# Changes to a minibinder against a bacterial HEPN domain-containing protein

The target is a bacterial HEPN domain-containing protein.

Target sequence: MNLDANLRTYLDGRKPDARYASFDYCFNYFQSFRDGNISTLCSPANVQLSCLQLGFYLASWGMLRGSAELLQKSAMHLIPVIEVIARTDASLWELDAHCYTETNIHRLLDVASHLRQANSGMSDILVTKIMLGVFGNVPAFDTNFKRGCQVATFGPKALRKIGAFYQDHSAIIDAFRVPTLDFVNGVPTQRKYTRAKVIDMAFFIEGMA

Starting binder: GDDDDDDEEFFRQLMQVLRQFARNGLDPNVIQRLQQLAQQAADDDDDDDDVMMALMFVIQYIFTRQ

In silico complex, binder last:
């Protein structure tokens, strides 16, 4: 894999109106609550917008196809998912691929378990897409990522492999932690991509090839 | 085959309208573009669930921000 080339290919496709930027807008929204306001994501003032932000991001990536329950309901069907996100400890919002210790891997898998309980039948791809777009703490385990990274399931073995990949390539991955794009004007913000997001896009492009 | 390219252009246009709304509010051009996108979605007999859900999310977003 040519890591640098894959990362440049992804970023060349990240135009403000393009699908790749939908991650930026979702991530910006949820991350803006980390300053002591995480629990308010599900408050009456915010819950509708939280559902809409997450829902549009998921729709833009085709995550709603074949999900008959979600397809027949409004964005408010996502409220149980928003409640899990709002109750997730601040340390999970800080977690990233540079610290995939055994303890932290178990904590990531526990968040995924709570998400599956909130809306039964959620696949690895949907659960990890949510975790990526909201927390930025894992790559999304879609078909392209799994093919590129040569992993089958979201679990401890895959997360150890991803953590080891970060340790082997940290200088390049850290250099590609680019600023997110602002929704209104499409300009760089001060918030940077996580290490897990950089790994996500590297293997996503690899799996497309 | 696969209609993902048409969906990608639809989502690009929908994102553009949403960003226009964020800048200018609900002006006549935003309304006209939303009507055009809604007609495109209705004319497509292939009931694309992602397209219809995305359109519904944008409409709900606009009305919650009025």

All structures and outcomes here are computed predictions, not measurements, and real binding may differ.

## 1. Leu18Ala and Met53Leu

Binder Leu18, in helix 1, rests against target Phe183, and Met53, in helix 3, against target Leu64. When both changes enter the starting binder, predicted binding improves, making this the incumbent.

Ala18 only grazes Phe183, while Leu53 reaches target Leu64, Leu70 and Leu71. Binder Asp50 loses its salt bridge to target Arg65. Leucine's wider coverage of this hydrophobic patch may explain the gain, though neither change is isolated.

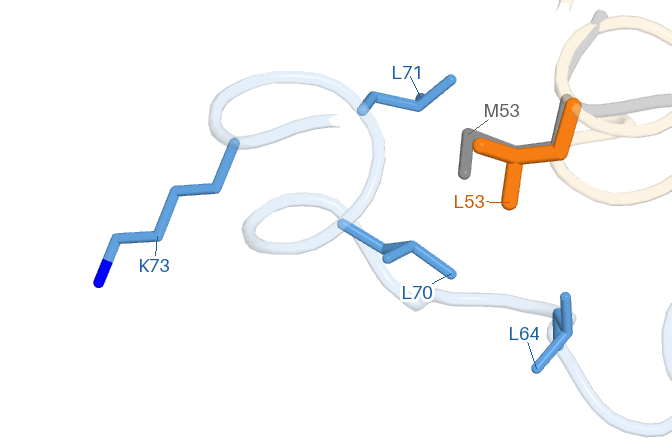
Met53Leu near target Leu64, Leu70 and Leu71, with the old side chain gray, the new one orange and target residues blue. In every panel, a dashed line is a polar contact in that particular model; only those that persist from model to model count as bonds in the text.

## 2. Met15Thr

Binder Met15, in helix 1, touches target Asp17, Ser22, Tyr25, Phe56 and Phe183. The short version for Met15Thr: likely no real change in binding, so the incumbent stays.

The shorter threonine reaches only Asp17. The contacts do not explain why losing the aromatic neighbours costs so little.

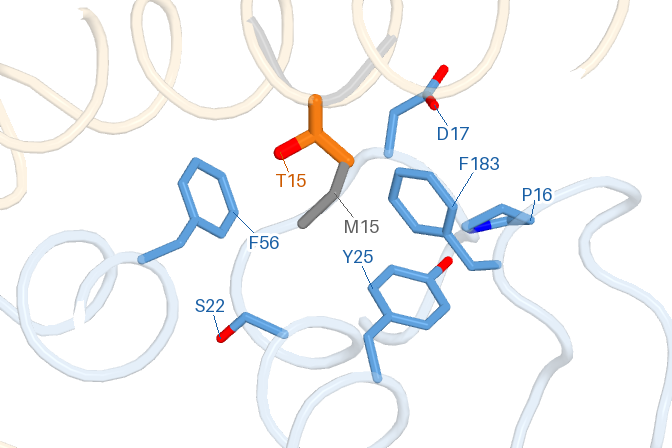
Met15Thr near target Asp17, Ser22, Tyr25, Phe56 and Phe183.

## 3. Asp50Asn

Binder Asp50, in helix 3, lies against target Ala59, Gly62 and Leu64 and hydrogen-bonds to the backbone of target Leu64 and Arg65. Asp50Asn gives a likely better binder than the incumbent and is carried forward.

Asn50 keeps that packing, but its backbone partners are now target Met63 and Leu64. A neutral amide can donate as well as accept hydrogen bonds and is cheaper to bury than a carboxylate, which probably suits this loop.

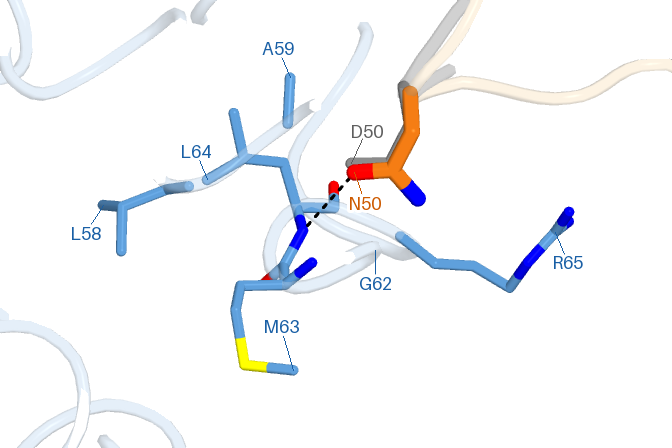
Asp50Asn beside target Ala59, Gly62, Met63, Leu64 and Arg65.

## 4. Phe11Ile and Leu53Met

Binder Phe11, in helix 1, covers target Ala59 and Ser60, while Leu53 meets target Leu64 and Leu71. For this pair, the predicted binding call is about unchanged, and neither change is kept.

Ile11 touches only Ser60, and Met53 keeps leucine's partners. Elsewhere, binder Asp7 gains a salt bridge to target Arg65, binder Glu8 meets target Arg19, and binder Met15 leaves target Phe183. Binder Asn50 swaps a backbone hydrogen bond from target Met63 to Ala59. These gains and losses may cancel.

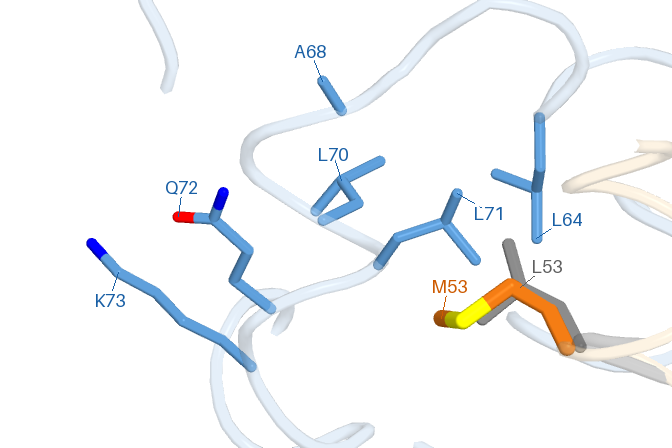
Leu53Met near target Leu64, Leu70 and Leu71.

## 5. Asp6Arg and Thr64Leu

Binder Asp6, early in helix 1, has no lasting target contact, and Thr64, late in helix 3, touches target Gln48. Predicted affinity goes up with these changes, and the design becomes the incumbent.

Arg6 also finds no steady partner, whereas binder Leu64 meets both Gln48 and Leu49 of the target. The added hydrophobic contact is a plausible cause, although Arg6 also reduces the binder's negative charge and could contribute.

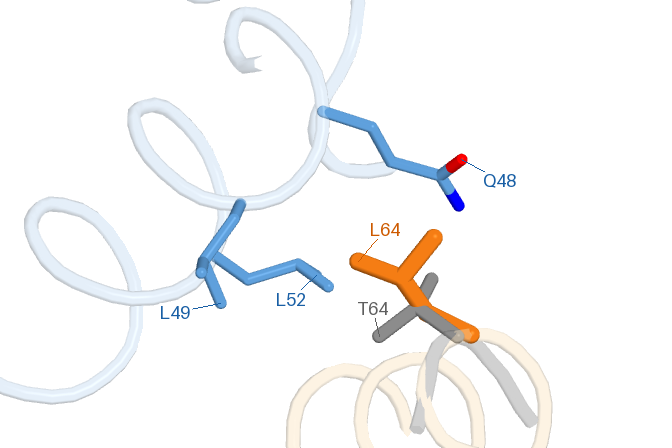
Thr64Leu near target Gln48, Leu49 and Leu52.

## 6. Ala22Gly and Leu53Tyr

Binder Ala22, in helix 1, sits against target Phe183, and Leu53 against target Leu64, Leu70 and Leu71. This variant's affinity probably sinks far below the incumbent's, and both changes are dropped.

Gly22 leaves Phe183 and just brushes target Val184. Tyr53 retains the leucine patch and adds target Ser74, so extra contact is no guarantee of a better fit. Glycine may loosen the helix, tyrosine may crowd the patch, or both.

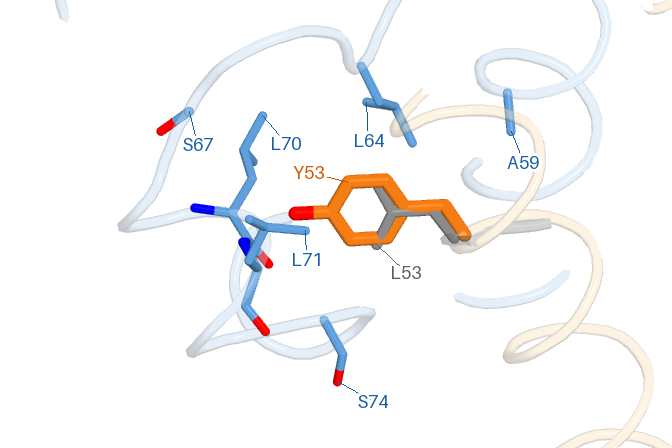
Leu53Tyr near target Leu64, Leu70, Leu71 and Ser74.

## 7. Met56Arg

Binder Met56, in helix 3, makes only glancing contact with target Leu71. When Met56Arg enters the incumbent, predicted binding holds steady, and the change is not adopted here.

Arg56 hydrogen-bonds to the backbone of Leu71. Such a bond may only just repay the cost of displacing water and ordering a long side chain.

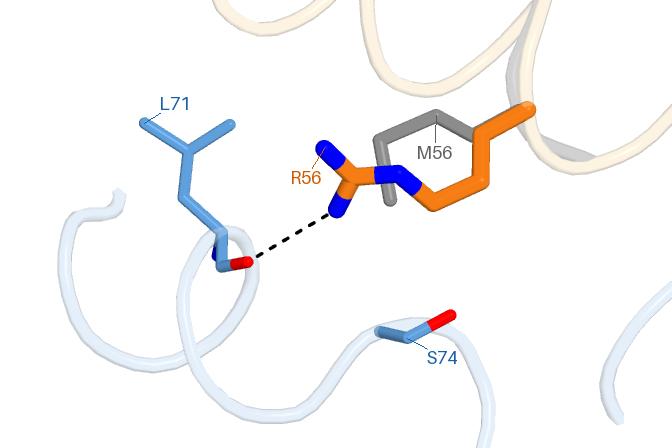
Met56Arg near target Leu71 and Ser74.

## 8. Gln16Arg and Phe57Lys

Binder Gln16, in helix 1, touches and hydrogen-bonds to target Asp17. Phe57, in helix 3, nestles among target Leu52, Gly55, Phe56, Leu64 and Ala75. In short, binding is likely much worse with this pair, and the incumbent stays.

The binder cannot be placed reliably, so no new contacts can be read. A charged lysine in a hydrophobic pocket is the likelier culprit, but Arg16 cannot be cleared.

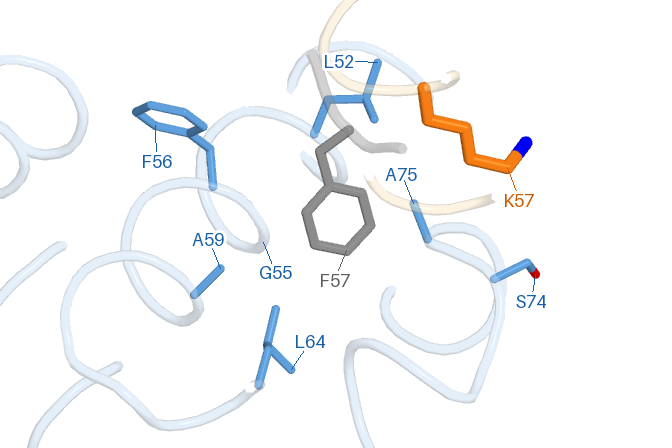
Phe57Lys with target Leu52, Gly55, Phe56, Leu64 and Ala75.

## 9. Asn50Phe and Leu53Tyr

Binder Asn50 fits against target Ala59, Gly62 and Leu64, hydrogen-bonding to the backbone of target Met63 and Leu64. Binder Leu53 covers the neighbouring leucine patch. Together the changes give a likely far poorer binder than the incumbent and are discarded.

Phe50 touches target Ala59 and Arg65 but loses the hydrogen bonds. Tyr53 keeps only target Leu71, now also bonding to its backbone. Binder Ala54 leaves target Phe56, and new contacts from binder Asp7, Phe11 and Phe57 do not compensate. Two large rings probably disturb how helix 3 seats. Tyr53 is shared with design 6, which makes it suspect without isolating it.

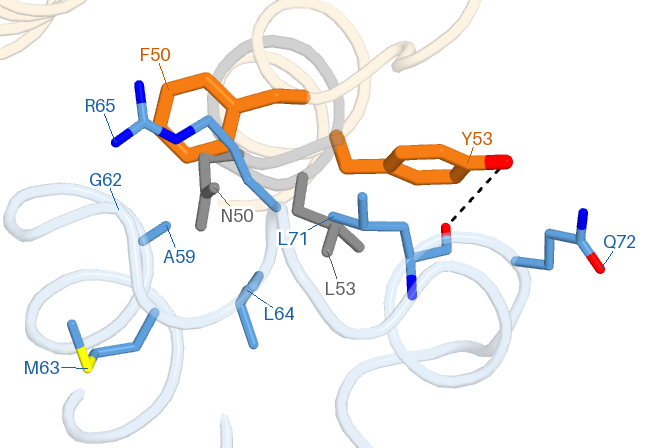
Asn50Phe and Leu53Tyr near target Ala59, Met63, Leu64, Arg65 and Leu71.

## 10. Met15Trp and Asp49Tyr

Binder Met15 spans target Asp17, Ser22, Tyr25, Phe56 and Phe183. Asp49, at the start of helix 3, hydrogen-bonds to the backbone of target Gly66 and Ser67. The predicted call is binding greatly weakened relative to the incumbent, which stays.

No trustworthy bound arrangement emerges. Position 15 tolerates the smaller threonine but may lack room for tryptophan, and tyrosine is unlikely to reproduce aspartate's grip on the loop. Either could be responsible.

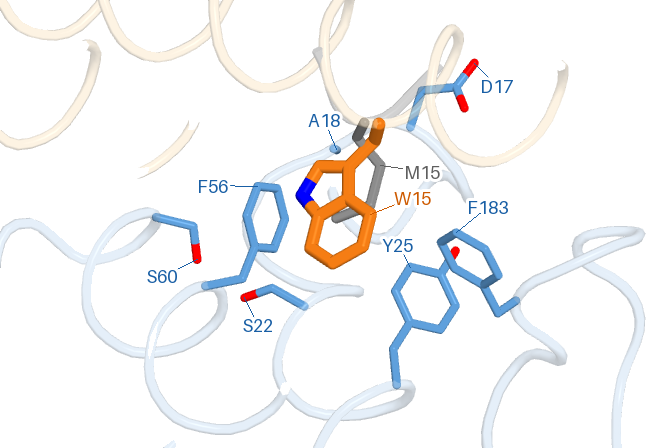
Met15Trp with target Asp17, Ser22, Tyr25, Phe56 and Phe183.

## 11. Asp3Val and Met56Arg

Binder Asp3, in the N-terminal loop, has no stable partner, and Met56 skims target Leu71. Predicted affinity moves up, and both changes enter the incumbent.

Val3 settles against target Arg19 and Trp61, while Arg56 lies along Leu71 and hydrogen-bonds to its backbone. Binder Asp2 gains a backbone hydrogen bond to target Arg65, and binder Glu8 contacts target Arg19 and forms a salt bridge with it. Since Met56Arg alone makes little difference in design 7, Val3 probably drives the gain, alone or with Arg56, by giving the acidic tail a hydrophobic anchor.

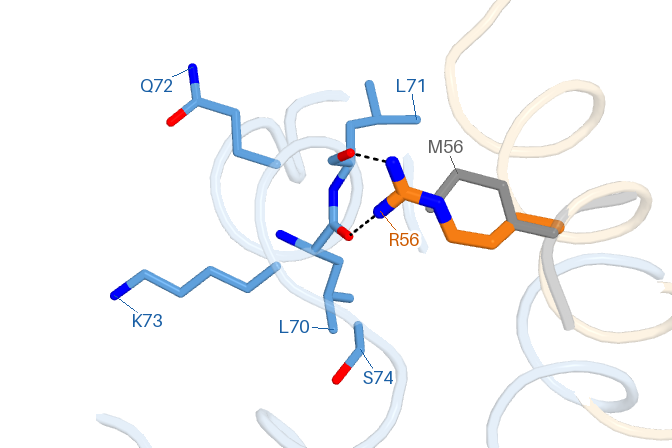
Met56Arg near target Leu70, Leu71 and Ser74.

## 12. Leu14Tyr and Gln16Ala

In helix 1, binder Leu14 leans on target Phe56, and Gln16 hydrogen-bonds to target Asp17. This variant's affinity probably falls well below the incumbent's, and neither change is retained.

The predicted complex is too uncertain to yield contacts. Tyrosine may be too bulky beside Phe56, and alanine cannot supply glutamine's side-chain hydrogen bond. Design 8 also replaces Gln16, but both designs carry a second change, so its importance remains unproven.

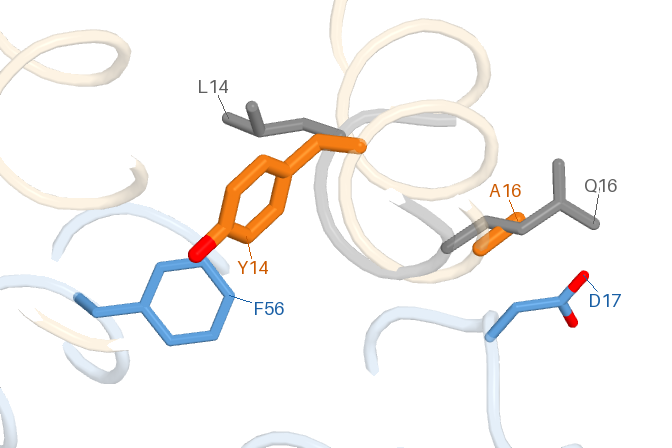
Gln16Ala and Leu14Tyr with target Asp17 and Phe56.

## 13. Gln60Glu

Binder Gln60, in helix 3, lies against target Leu52. With Gln60Glu introduced, binding is predicted to stay about the same, so the incumbent stands.

Glu60 keeps that contact, although binder Asp49 loses its hydrogen bond to the backbone of target Ser67. The similar side chains probably pack alike, with the new charge finding no partner.

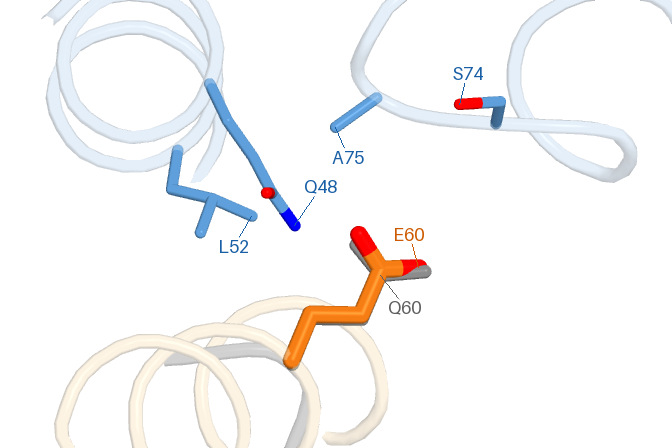
Gln60Glu near target Gln48, Leu52, Ser74 and Ala75.

## 14. Ala38Ser and Gln60Glu

Binder Ala38, in helix 2, makes no persistent target contact, while Gln60 touches target Leu52. The short version: likely little change in binding, and neither change is carried forward.

Ser38 stays off the interface, Glu60 still meets Leu52, and binder Asp2 loses its backbone hydrogen bond to target Arg65. Given design 13, the serine appears to add little.

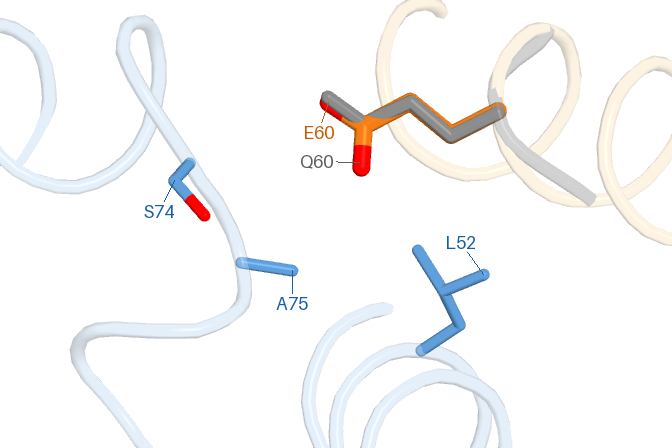
Gln60Glu near target Leu52, Ser74 and Ala75.

## 15. Phe57Val

Binder Phe57 occupies the pocket lined by target Leu52, Gly55, Phe56, Leu64 and Ala75. Phe57Val makes a likely poorer binder than the incumbent and is set aside.

Val57 reaches only Leu52 and Phe56, and binder Asp49 loses its hydrogen bond to the backbone of target Gly66. Valine is hydrophobic but probably too small to fill the pocket. Together with design 8, this suggests a need for both bulk and nonpolar character.

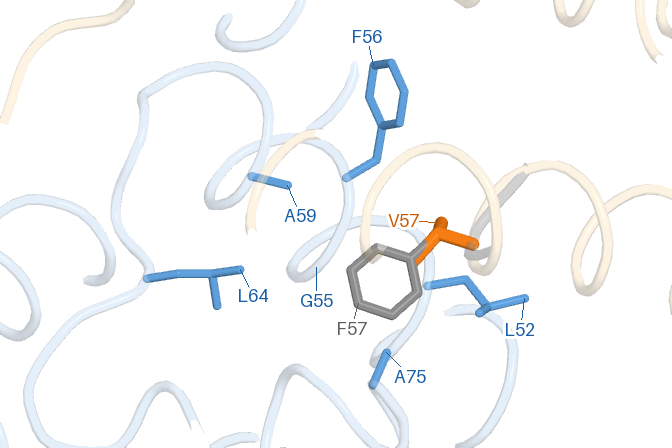
Phe57Val among target Leu52, Gly55, Phe56, Leu64 and Ala75.

## The final design

Design 11 is the overall best, with a confidently modelled interface and predicted binding far better than the start. It carries Asp3Val, Asp6Arg, Leu18Ala, Asp50Asn, Met53Leu, Met56Arg and Thr64Leu.

Final binder: GDVDDRDEEFFRQLMQVARQFARNGLDPNVIQRLQQLAQQAADDDDDDDNVMLALRFVIQYIFLRQ

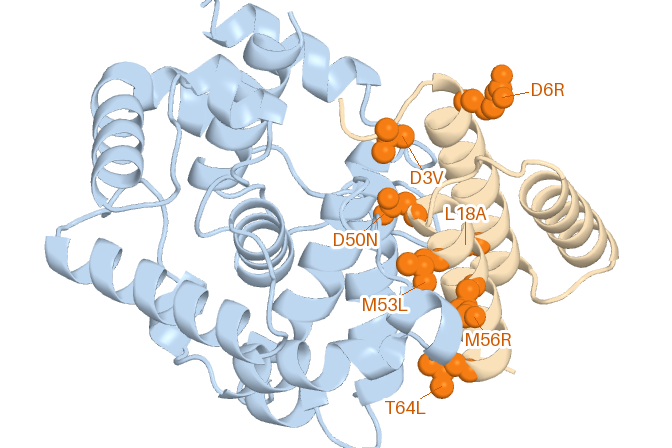
The whole final complex, with the target pale blue, the binder pale orange and side chains that differ from the start as orange spheres.

## What this target wants

The predictions favor a hydrophobic face on binder helix 3, centred on a large nonpolar Phe57 beside target Leu52 and Phe56. Binder Asn50 supplies a small neutral amide for the backbone of target Met63 and Leu64. These two positions have the clearest support from single changes. Paired changes also favor binder Leu53 on the target's leucine patch (though methionine appears tolerable), binder Leu64 beside target Leu49, and binder Val3 against target Arg19 and Trp61.

Helix 1 carries the other side of the modelled interface. Binder Leu14 meets target Phe56, Gln16 and Arg19 engage target Asp17, and Ala22 meets target Phe183. Binder Arg19 and Arg23, never varied, hydrogen-bond to the backbone around target Val184. Binder positions 38, 56 and 60 tolerate the changes tried, and position 15 accepts threonine.

The predictions argue against a small or charged residue at binder position 57. Less certainly, because these changes come in pairs, they discourage large aromatics at 14, 15, 49, 50 and 53, glycine at 22, and replacing Gln16.